A phenylalanine on a short helix, just ahead of a loop rich in proline and glycine, is the landmark of this site on 7170_t:CDS:1, a protein from Funneliformis. The binder is an antibody Fv. All structures, and all verdicts on whether a change helps, harms or preserves binding, come from computation rather than measurement.

Target (possibly one domain of the protein): MPRRIKWTQEELDALEKGMNEHGTNWETILLFYGPPGGPLKNRNSIQLKDKARNEKRRREKEGLQLGIFEKATGPNITLLTHQNTYV

Starting Fv: VH: EVQLLESGGGLVQPGGSLRLSCAASGFTFRVPYMMWVRQAPGKGLEWVSGIVVAVDTTVYADSVKGRFTISRDNSKNTLYLQMNSLRAEDTAVYYCAYLGFDDSTGSRFDIWGQGTMVTVSS VL: DIQMTQSPSTLSASVGDRVTITCRASQSVSNYLAWYQQKPGKAPKLLIYKASTLASGVPSRFSGSGSGTEFTLTISSLQPDDFATYYCQQSYSNPTFGQGTKVEIK

Co-folded model of the target and the binder:
Amino acid sequence: MPRRIKWTQEELDALEKGMNEHGTNWETILLFYGPPGGPLKNRNSIQLKDKARNEKRRREKEGLQLGIFEKATGPNITLLTHQNTYV
Amino acid sequence: EVQLLESGGGLVQPGGSLRLSCAASGFTFRVPYMMWVRQAPGKGLEWVSGIVVAVDTTVYADSVKGRFTISRDNSKNTLYLQMNSLRAEDTAVYYCAYLGFDDSTGSRFDIWGQGTMVTVSS
Amino acid sequence: DIQMTQSPSTLSASVGDRVTITCRASQSVSNYLAWYQQKPGKAPKLLIYKASTLASGVPSRFSGSGSGTEFTLTISSLQPDDFATYYCQQSYSNPTFGQGTKVEIK
């Protein structure tokens, strides 16, 4: 059942702004943008990491400038699930 | 060292207004979130209002929405709570709080004022 | 609003005891759960955030666990400084606190 919550433009803008301020420190980005009332309140650090990497890949395929998403690295899959915190 | 000092509390009649101030000193860190929390005498804590600093978005508890306004003045390092149409149930000690983050340790910490008493009574 | 219910409301304990406080949410709050300590006449102090992460400067005898709707604060060996009232708080939505648990000397 494809119920994945689609990223909004507000969320994407917040991710980009957060990365410009904090690099790939996903937990720090969430401290600033993830409180209730914030644009990333419905996201976790894994989702931020995955979205940033997917945006980098999309820009690479489309020949667009990477901008801050150049810093997105690594696979979005962890070896452990519920017992590893999002770091 | 950051310290918070609340002021502006006092005795007011129902329907009246007060403005609380929360002055910060020693401002040298990044603050993700600022809030007001109140506590009625002998009762538990109640979140009142907050600001998501990165986007300057304000949020309110349902019990105060439309009557209270949170704001800040960065040039004065001061957080405000404008309270209008006050009711007896608003009687409480009001705390301001900053939820901070230390880049060097990666840990959260909190800073609270000592509170200011608001009494709404005829 | 998400209702937060703590148990017990009051707990009598001796220095050295293991103390456990539970907090139940009316709906899932994921891991957006904090624990605060408050002593009489003082402002609250953050102990734990994200359900299990200790705030800066908090002693390791404090620990938190849980996710979703049920959470636990544990003090592994109660110290004289730990007699206080403890509140859980969710931040999945507009923050709400539990009603508090007072830990008293036996």

Numbering runs sequentially along each chain, without an antibody numbering scheme. Each candidate is compared with the parent sequence, the best design so far.

## Candidate 1

Q: VH P32 in CDR-H1 rests against target L31 and F32, while VH V59 grazes target P36 and G37. What does VH P32E+V59F do?

A: Predicted affinity falls sharply, and no reliable pose emerges. A charge beside two hydrophobic side chains may be costly, though the bulkier VH F59 could contribute.

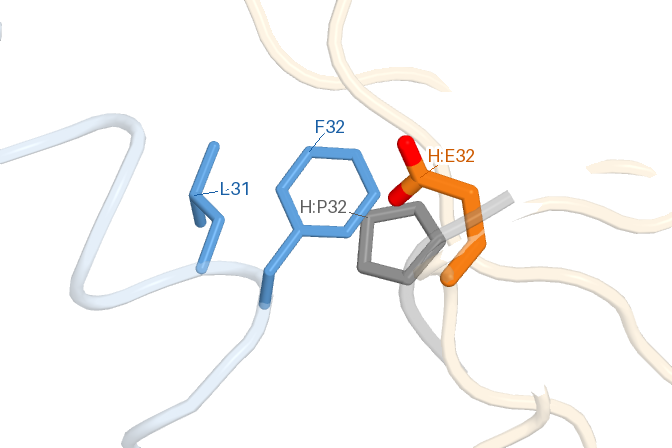
VH P32E is overlaid on the parent's pose by target L31 and F32, with the old side chain gray, the new one orange and the target blue. Only one of the repeated predictions is pictured each time, with dashes for its possible hydrogen bonds; only those that persist from model to model count as bonds in the text.

## Candidate 2

Q: VH T57 brushes target G37, VH F101 in CDR-H3 contacts target T28 and L31, and VL S91 meets target P36. How does VH T57L+F101I with VL S91N fare?

A: It is predicted to bind worse, with an uncertain pose. Isoleucine may cover the helix less well than a flat ring.

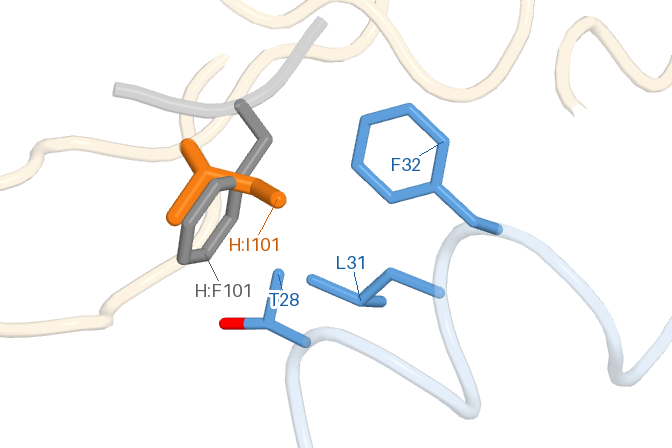
VH F101I is shown with target T28, L31 and F32.

## Candidate 3

Q: VH V31 grazes target F32, and VH P32 lies against target L31 and F32. What follows from VH V31T+P32A?

A: The pair is computed to be unfavorable, and its placement is unclear. Proline's ring restricts the backbone, so alanine may loosen CDR-H1.

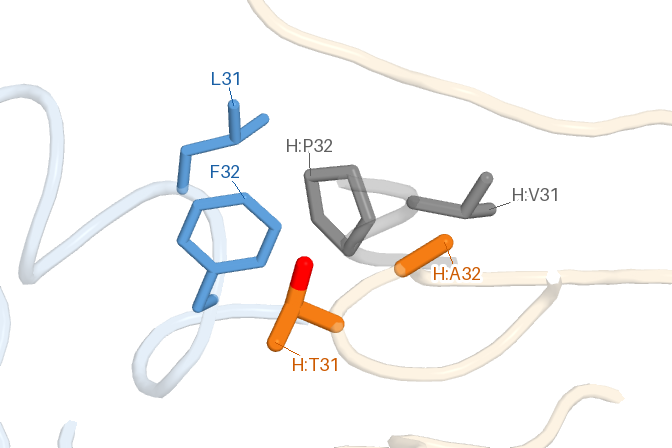
VH V31T+P32A appears beside target L31 and F32.

## Candidate 4

Q: VH P32 contacts target L31 and F32, VH Y33 rests on target P35, and VL S93 skims target P36. What about VH P32E+Y33L with VL S93L?

A: It scores below the parent sequence, without a dependable pose. Aromatic rings stack well on proline, so losing the tyrosine may add to the cost of the charge.

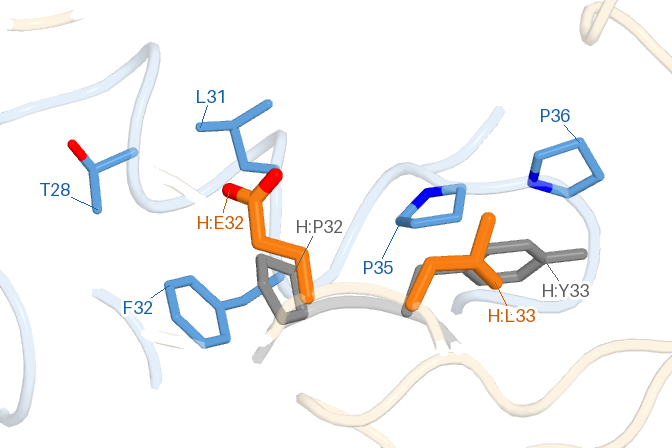
VH P32E+Y33L is overlaid on the parent's pose near target L31, F32, P35 and P36.

## Candidate 5

Q: VH V31 grazes target F32, VH F101 contacts target T28 and L31, and VL Y32 hydrogen-bonds to the backbone of target R43. How does VH V31T+F101Y with VL Y32N compare?

A: It is predicted to be tolerated, scoring about level. The pose shifts: VH Y101 meets target E27 and L31, and VL N32 bonds to the backbone of target K41. VH T31 has no lasting contact, and VL S91 leaves target P36. The new contacts may offset those lost.

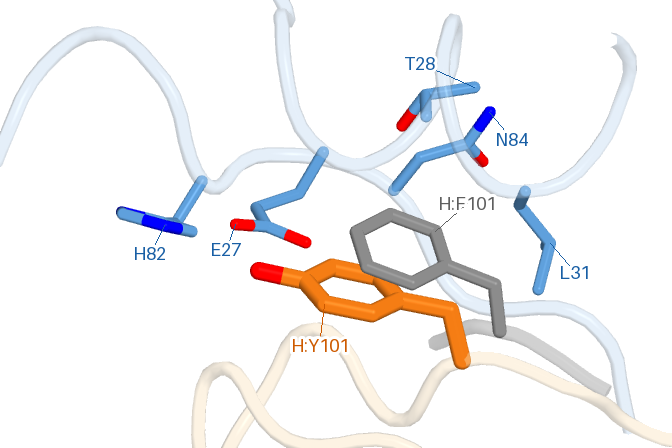
VH F101Y is shown near target E27, T28 and L31, with the old binder overlaid on the new pose.

## Candidate 6

Q: VH V55 in CDR-H2 touches target Y33 and P39, and VH F101 touches target T28 and L31. What does VH V55A+F101Y do?

A: Predicted affinity is essentially unchanged. VH A55 keeps only target P39. VH Y101 stays on target L31 and hydrogen-bonds to target T28, while VH T57 bonds to the backbone of target G37. Tyrosine probably fits because it preserves the ring.

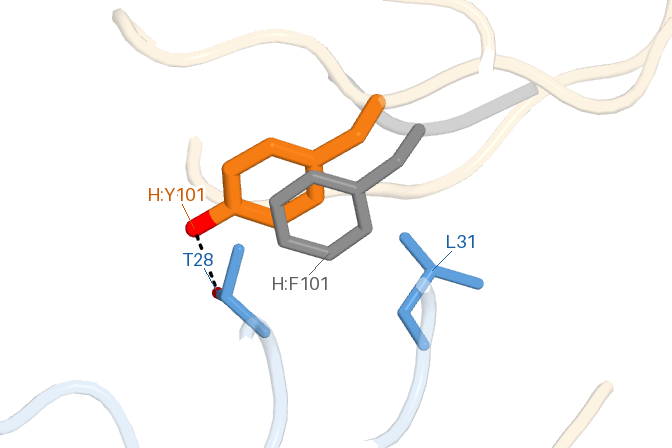
VH F101Y sits beside target T28 and L31.

## Candidate 7

Q: VH V31 lightly touches target F32, and VH Y33 lies on target P35. How does VH V31L+Y33T fare?

A: It is predicted to bind much worse, and no pose is trustworthy. Threonine is probably too short to replace a ring against proline.

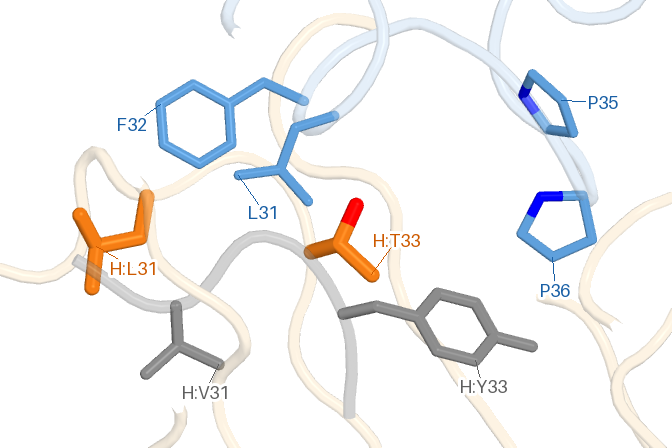
VH V31L+Y33T is drawn with target L31, F32, P35 and P36.

## Candidate 8

Q: VH R30 leans on target F32, VH V52 on target P35, G37 and G38, and VH F101 on target T28 and L31. What comes of VH R30Y+V52L+F101W?

A: Predicted affinity falls, and the pose is unresolved. Glycines let a partner approach the backbone closely, so leucine may crowd the loop, but either new ring could also interfere.

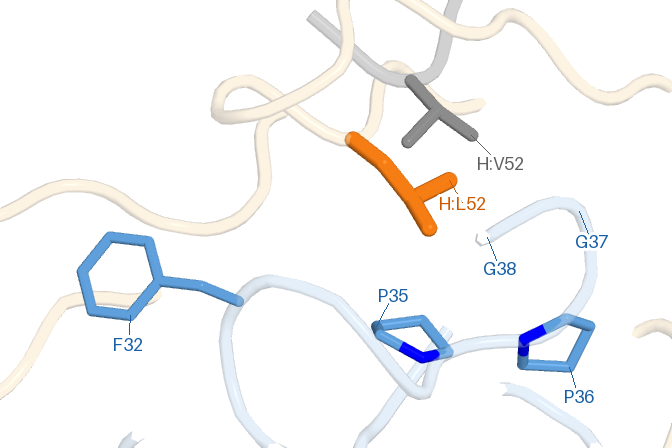
VH V52L faces target P35, P36, G37 and G38.

## Candidate 9

Q: VH P32 contacts target L31 and F32, VH V52 meets target P35, G37 and G38, and VL Y32 bonds to the backbone of target R43. What about VH P32D+V52I with VL Y32D?

A: The set is predicted to be severely damaging, with no convincing pose. An acid against the hydrophobic helix is again a plausible cause.

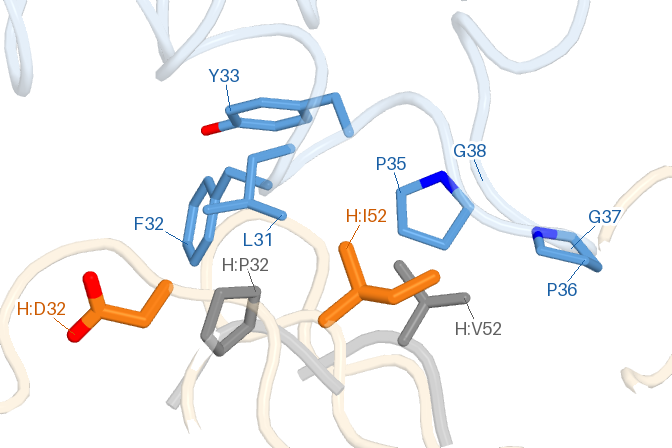
VH P32D+V52I is shown with target L31, F32, P35, G37 and G38.

## Candidate 10

Q: VH R30 rests on target F32, while VL N94 has no regular contact. How does VH R30F with VL N94V compare?

A: It scores below the parent sequence and cannot be placed with confidence. Arginine can lie over a ring while keeping a polar tip, a combination phenylalanine lacks.

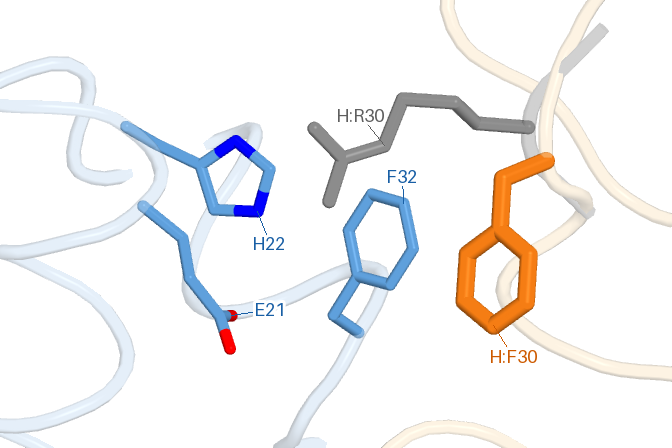
VH R30F appears near target E21, H22 and F32.

## Candidate 11

Q: VH R108 in CDR-H3 contacts target L31, and VL S93 skims target P36. What does VH R108E with VL S93Y do?

A: Predicted affinity rises, and this becomes the parent sequence. VH E108 still contacts target L31, VL Y93 only skims target P36, and VL S91 loses that proline. These contacts do not explain the gain, although less positive charge might suit a target rich in lysine and arginine.

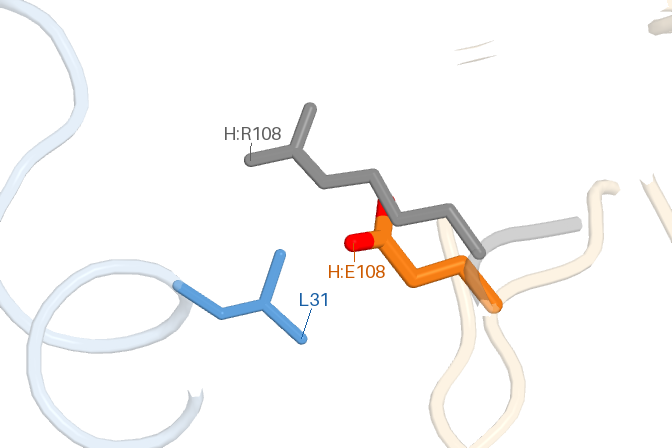
VH R108E sits beside target L31.

## Candidate 12

Q: Neither VH D103 nor VH G106 in CDR-H3 steadily touches the target. What follows from VH D103P+G106N?

A: It scores far below the parent sequence. Neither new residue makes steady contact. VH R30 loses a hydrogen bond to target H22, VH T57 leaves target G37, and VH F101 leaves target T28. VH Y33 and V59 gain target P36, and VL Y32 bonds to the backbone of target R43. A reshaped CDR-H3 may be displacing the interface.

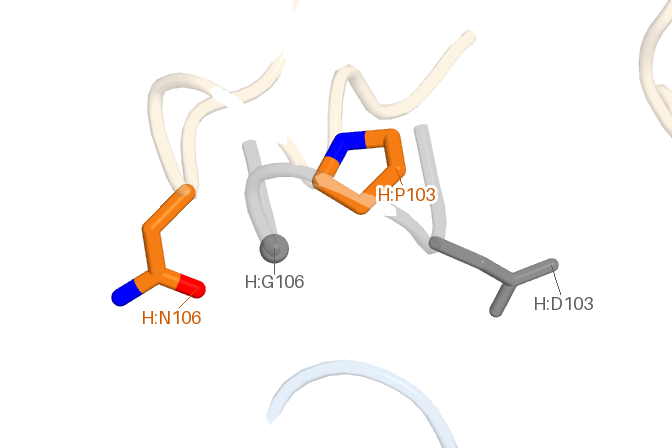
VH D103P+G106N is shown with the old binder overlaid on the new pose and no target residue close enough to draw.

## Candidate 13

Q: VH L99 and VL T53 lack steady contacts, and VL N94 grazes target P36. How does VH L99R with VL T53N+N94D fare?

A: It is predicted to bind much better and becomes the parent sequence. VH R99 just reaches target L31, while VL N53 and D94 make no lasting contact. VH Y33 moves from target P35 to P36, which VL S91 regains, and VL Y32 settles on target P35. VH V52 loses target P35, and VH A54 loses target F32. The benefit may come indirectly from this reseating, and no single change can be credited.

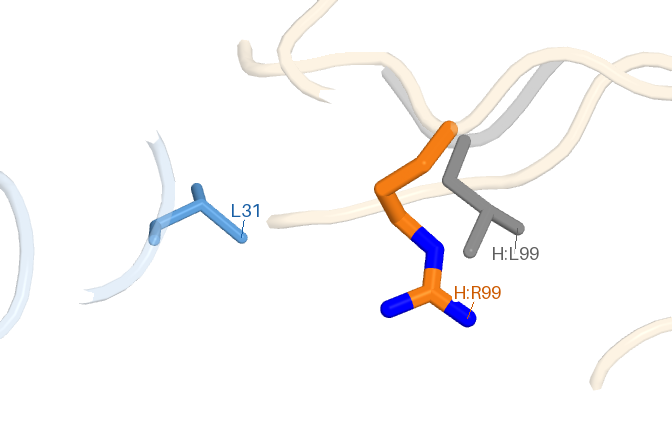
VH L99R is drawn with target L31.

## Candidate 14

Q: VH R30 bonds to target H22 and leans on target F32, VH R99 grazes target L31, and VH F101 covers target T28, L31 and F32. What about VH R30I+R99P+F101R?

A: The trio is computed to be highly unfavorable, leaving the pose in doubt. Likely costs include the lost hydrogen bond, a constrained CDR-H3 and a charge on the hydrophobic patch.

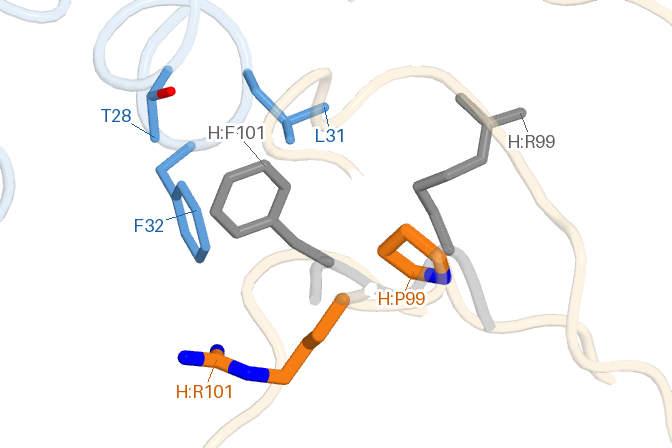
VH R99P+F101R is overlaid on the parent's pose by target T28, L31 and F32.

## Candidate 15

Q: VH P32 contacts target L31 and F32, VL K50 forms a salt bridge with target E27, and VL P95 rests on target P36. How does VH P32A with VL K50V+P95S compare?

A: It is predicted to bind worse. VH A32 keeps both contacts, but VL V50 merely brushes target E27, which now hydrogen-bonds to VL N53. VL S95 and S91 lose target P36, and VH V55 loses target Y33. The missing salt bridge and looser packing probably outweigh the new bond.

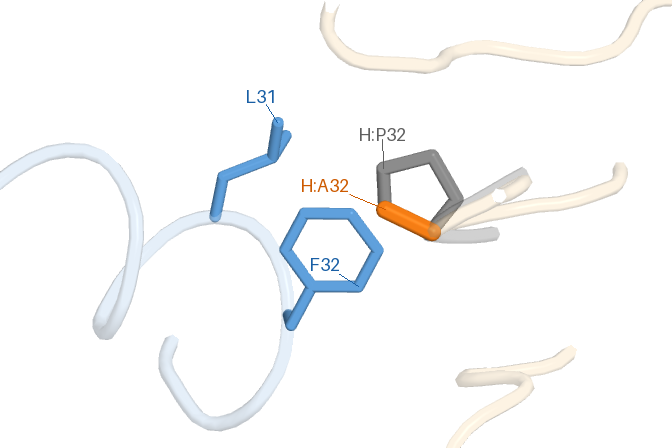
VH P32A lies beside target L31 and F32.

## Candidate 16

Q: VH V52 meets target G37 and G38, VH A54 touches target Y33, and VL K50 pairs with target E27. What does VH V52I+A54L with VL K50N do?

A: Predicted affinity falls steeply, and no clear pose remains. Larger side chains may crowd CDR-H2, and asparagine cannot form the salt bridge.

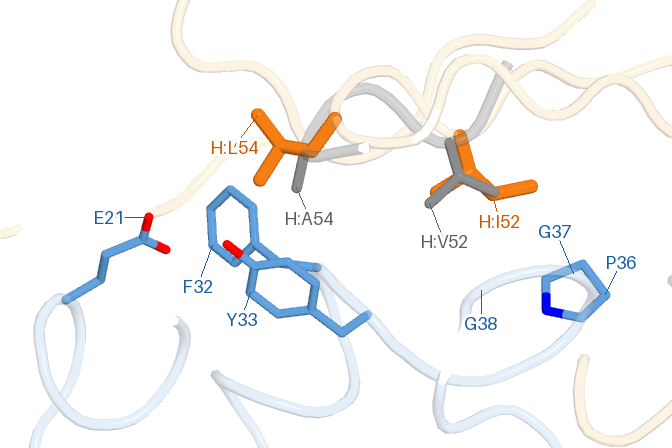
VH V52I+A54L is shown near target Y33, G37 and G38.

## Candidate 17

Q: VH R30 engages target H22 and F32, VH E108 contacts target L31, and VL S91 meets target P36. What comes of VH R30Q+E108W with VL S91I?

A: It scores below the parent sequence. All three keep their packing partners, but VH Q30 lacks the bond to target H22. That loss may matter, as may giving up the acid at VH 108.

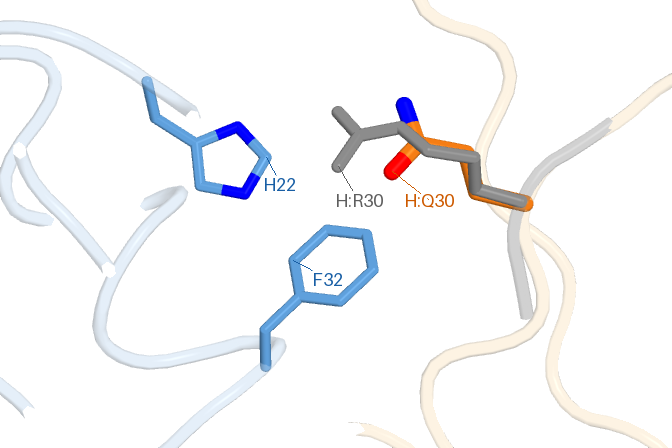
VH R30Q appears with target H22 and F32.

## Candidate 18

Q: VH Y33 rests on target P36, and VH F101 covers target T28, L31 and F32. How does VH Y33N+F101D fare?

A: It is predicted to be very damaging, with no reliable pose. Small polar side chains probably cannot replace two rings on these largely nonpolar surfaces.

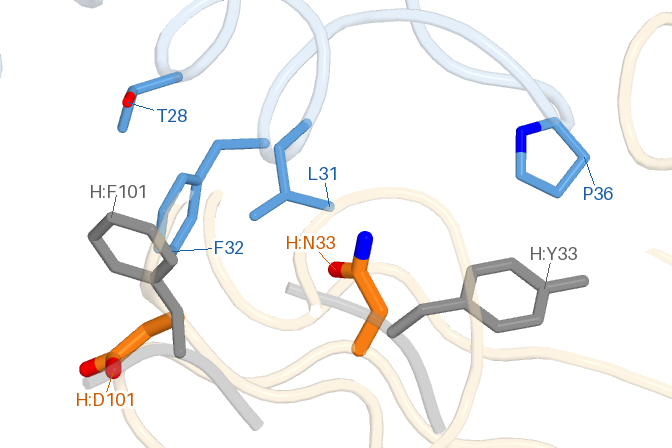
VH Y33N+F101D is overlaid on the parent's pose near target T28, L31, F32 and P36.

## What the target wants

The best design is candidate 13, which carries VH L99R+R108E and VL T53N+S93Y+N94D. It is predicted to bind far better than the start, with a confidently modelled interface.

Final Fv: VH: EVQLLESGGGLVQPGGSLRLSCAASGFTFRVPYMMWVRQAPGKGLEWVSGIVVAVDTTVYADSVKGRFTISRDNSKNTLYLQMNSLRAEDTAVYYCAYRGFDDSTGSEFDIWGQGTMVTVSS VL: DIQMTQSPSTLSASVGDRVTITCRASQSVSNYLAWYQQKPGKAPKLLIYKASNLASGVPSRFSGSGSGTEFTLTISSLQPDDFATYYCQQSYYDPTFGQGTKVEIK

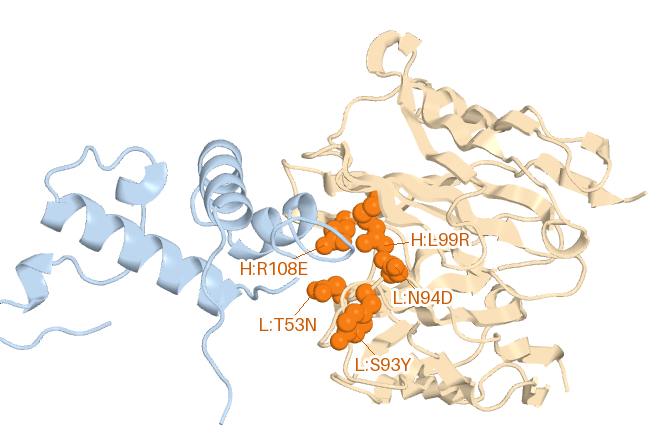
The final complex shows the target in pale blue, the binder in pale orange and side chains that differ from the start as orange spheres.

Because changes came in groups, each position's preference is an inference. On the helix, the predictions favor covering target L31 and F32 with proline at VH 32 and a ring at VH 101, where tyrosine was also tolerated in an earlier parent. Around this patch, they favor VH R30 bonding to target H22, VL K50 pairing with target E27, and VH E108 beside target L31.

On the loop, they favor tyrosines at VH 33, VL 32 and VL 92, together with VL S91 and P95, around target P35 and P36. Compact side chains at VH 52, 54 and 55 suit target G37, G38, Y33 and P39.

The predictions argue against charges at VH 32 or 101, losing the ring at VH 33, and added bulk at VH 52. They also warn against assuming that CDR-H3 residues without target contacts are free to change.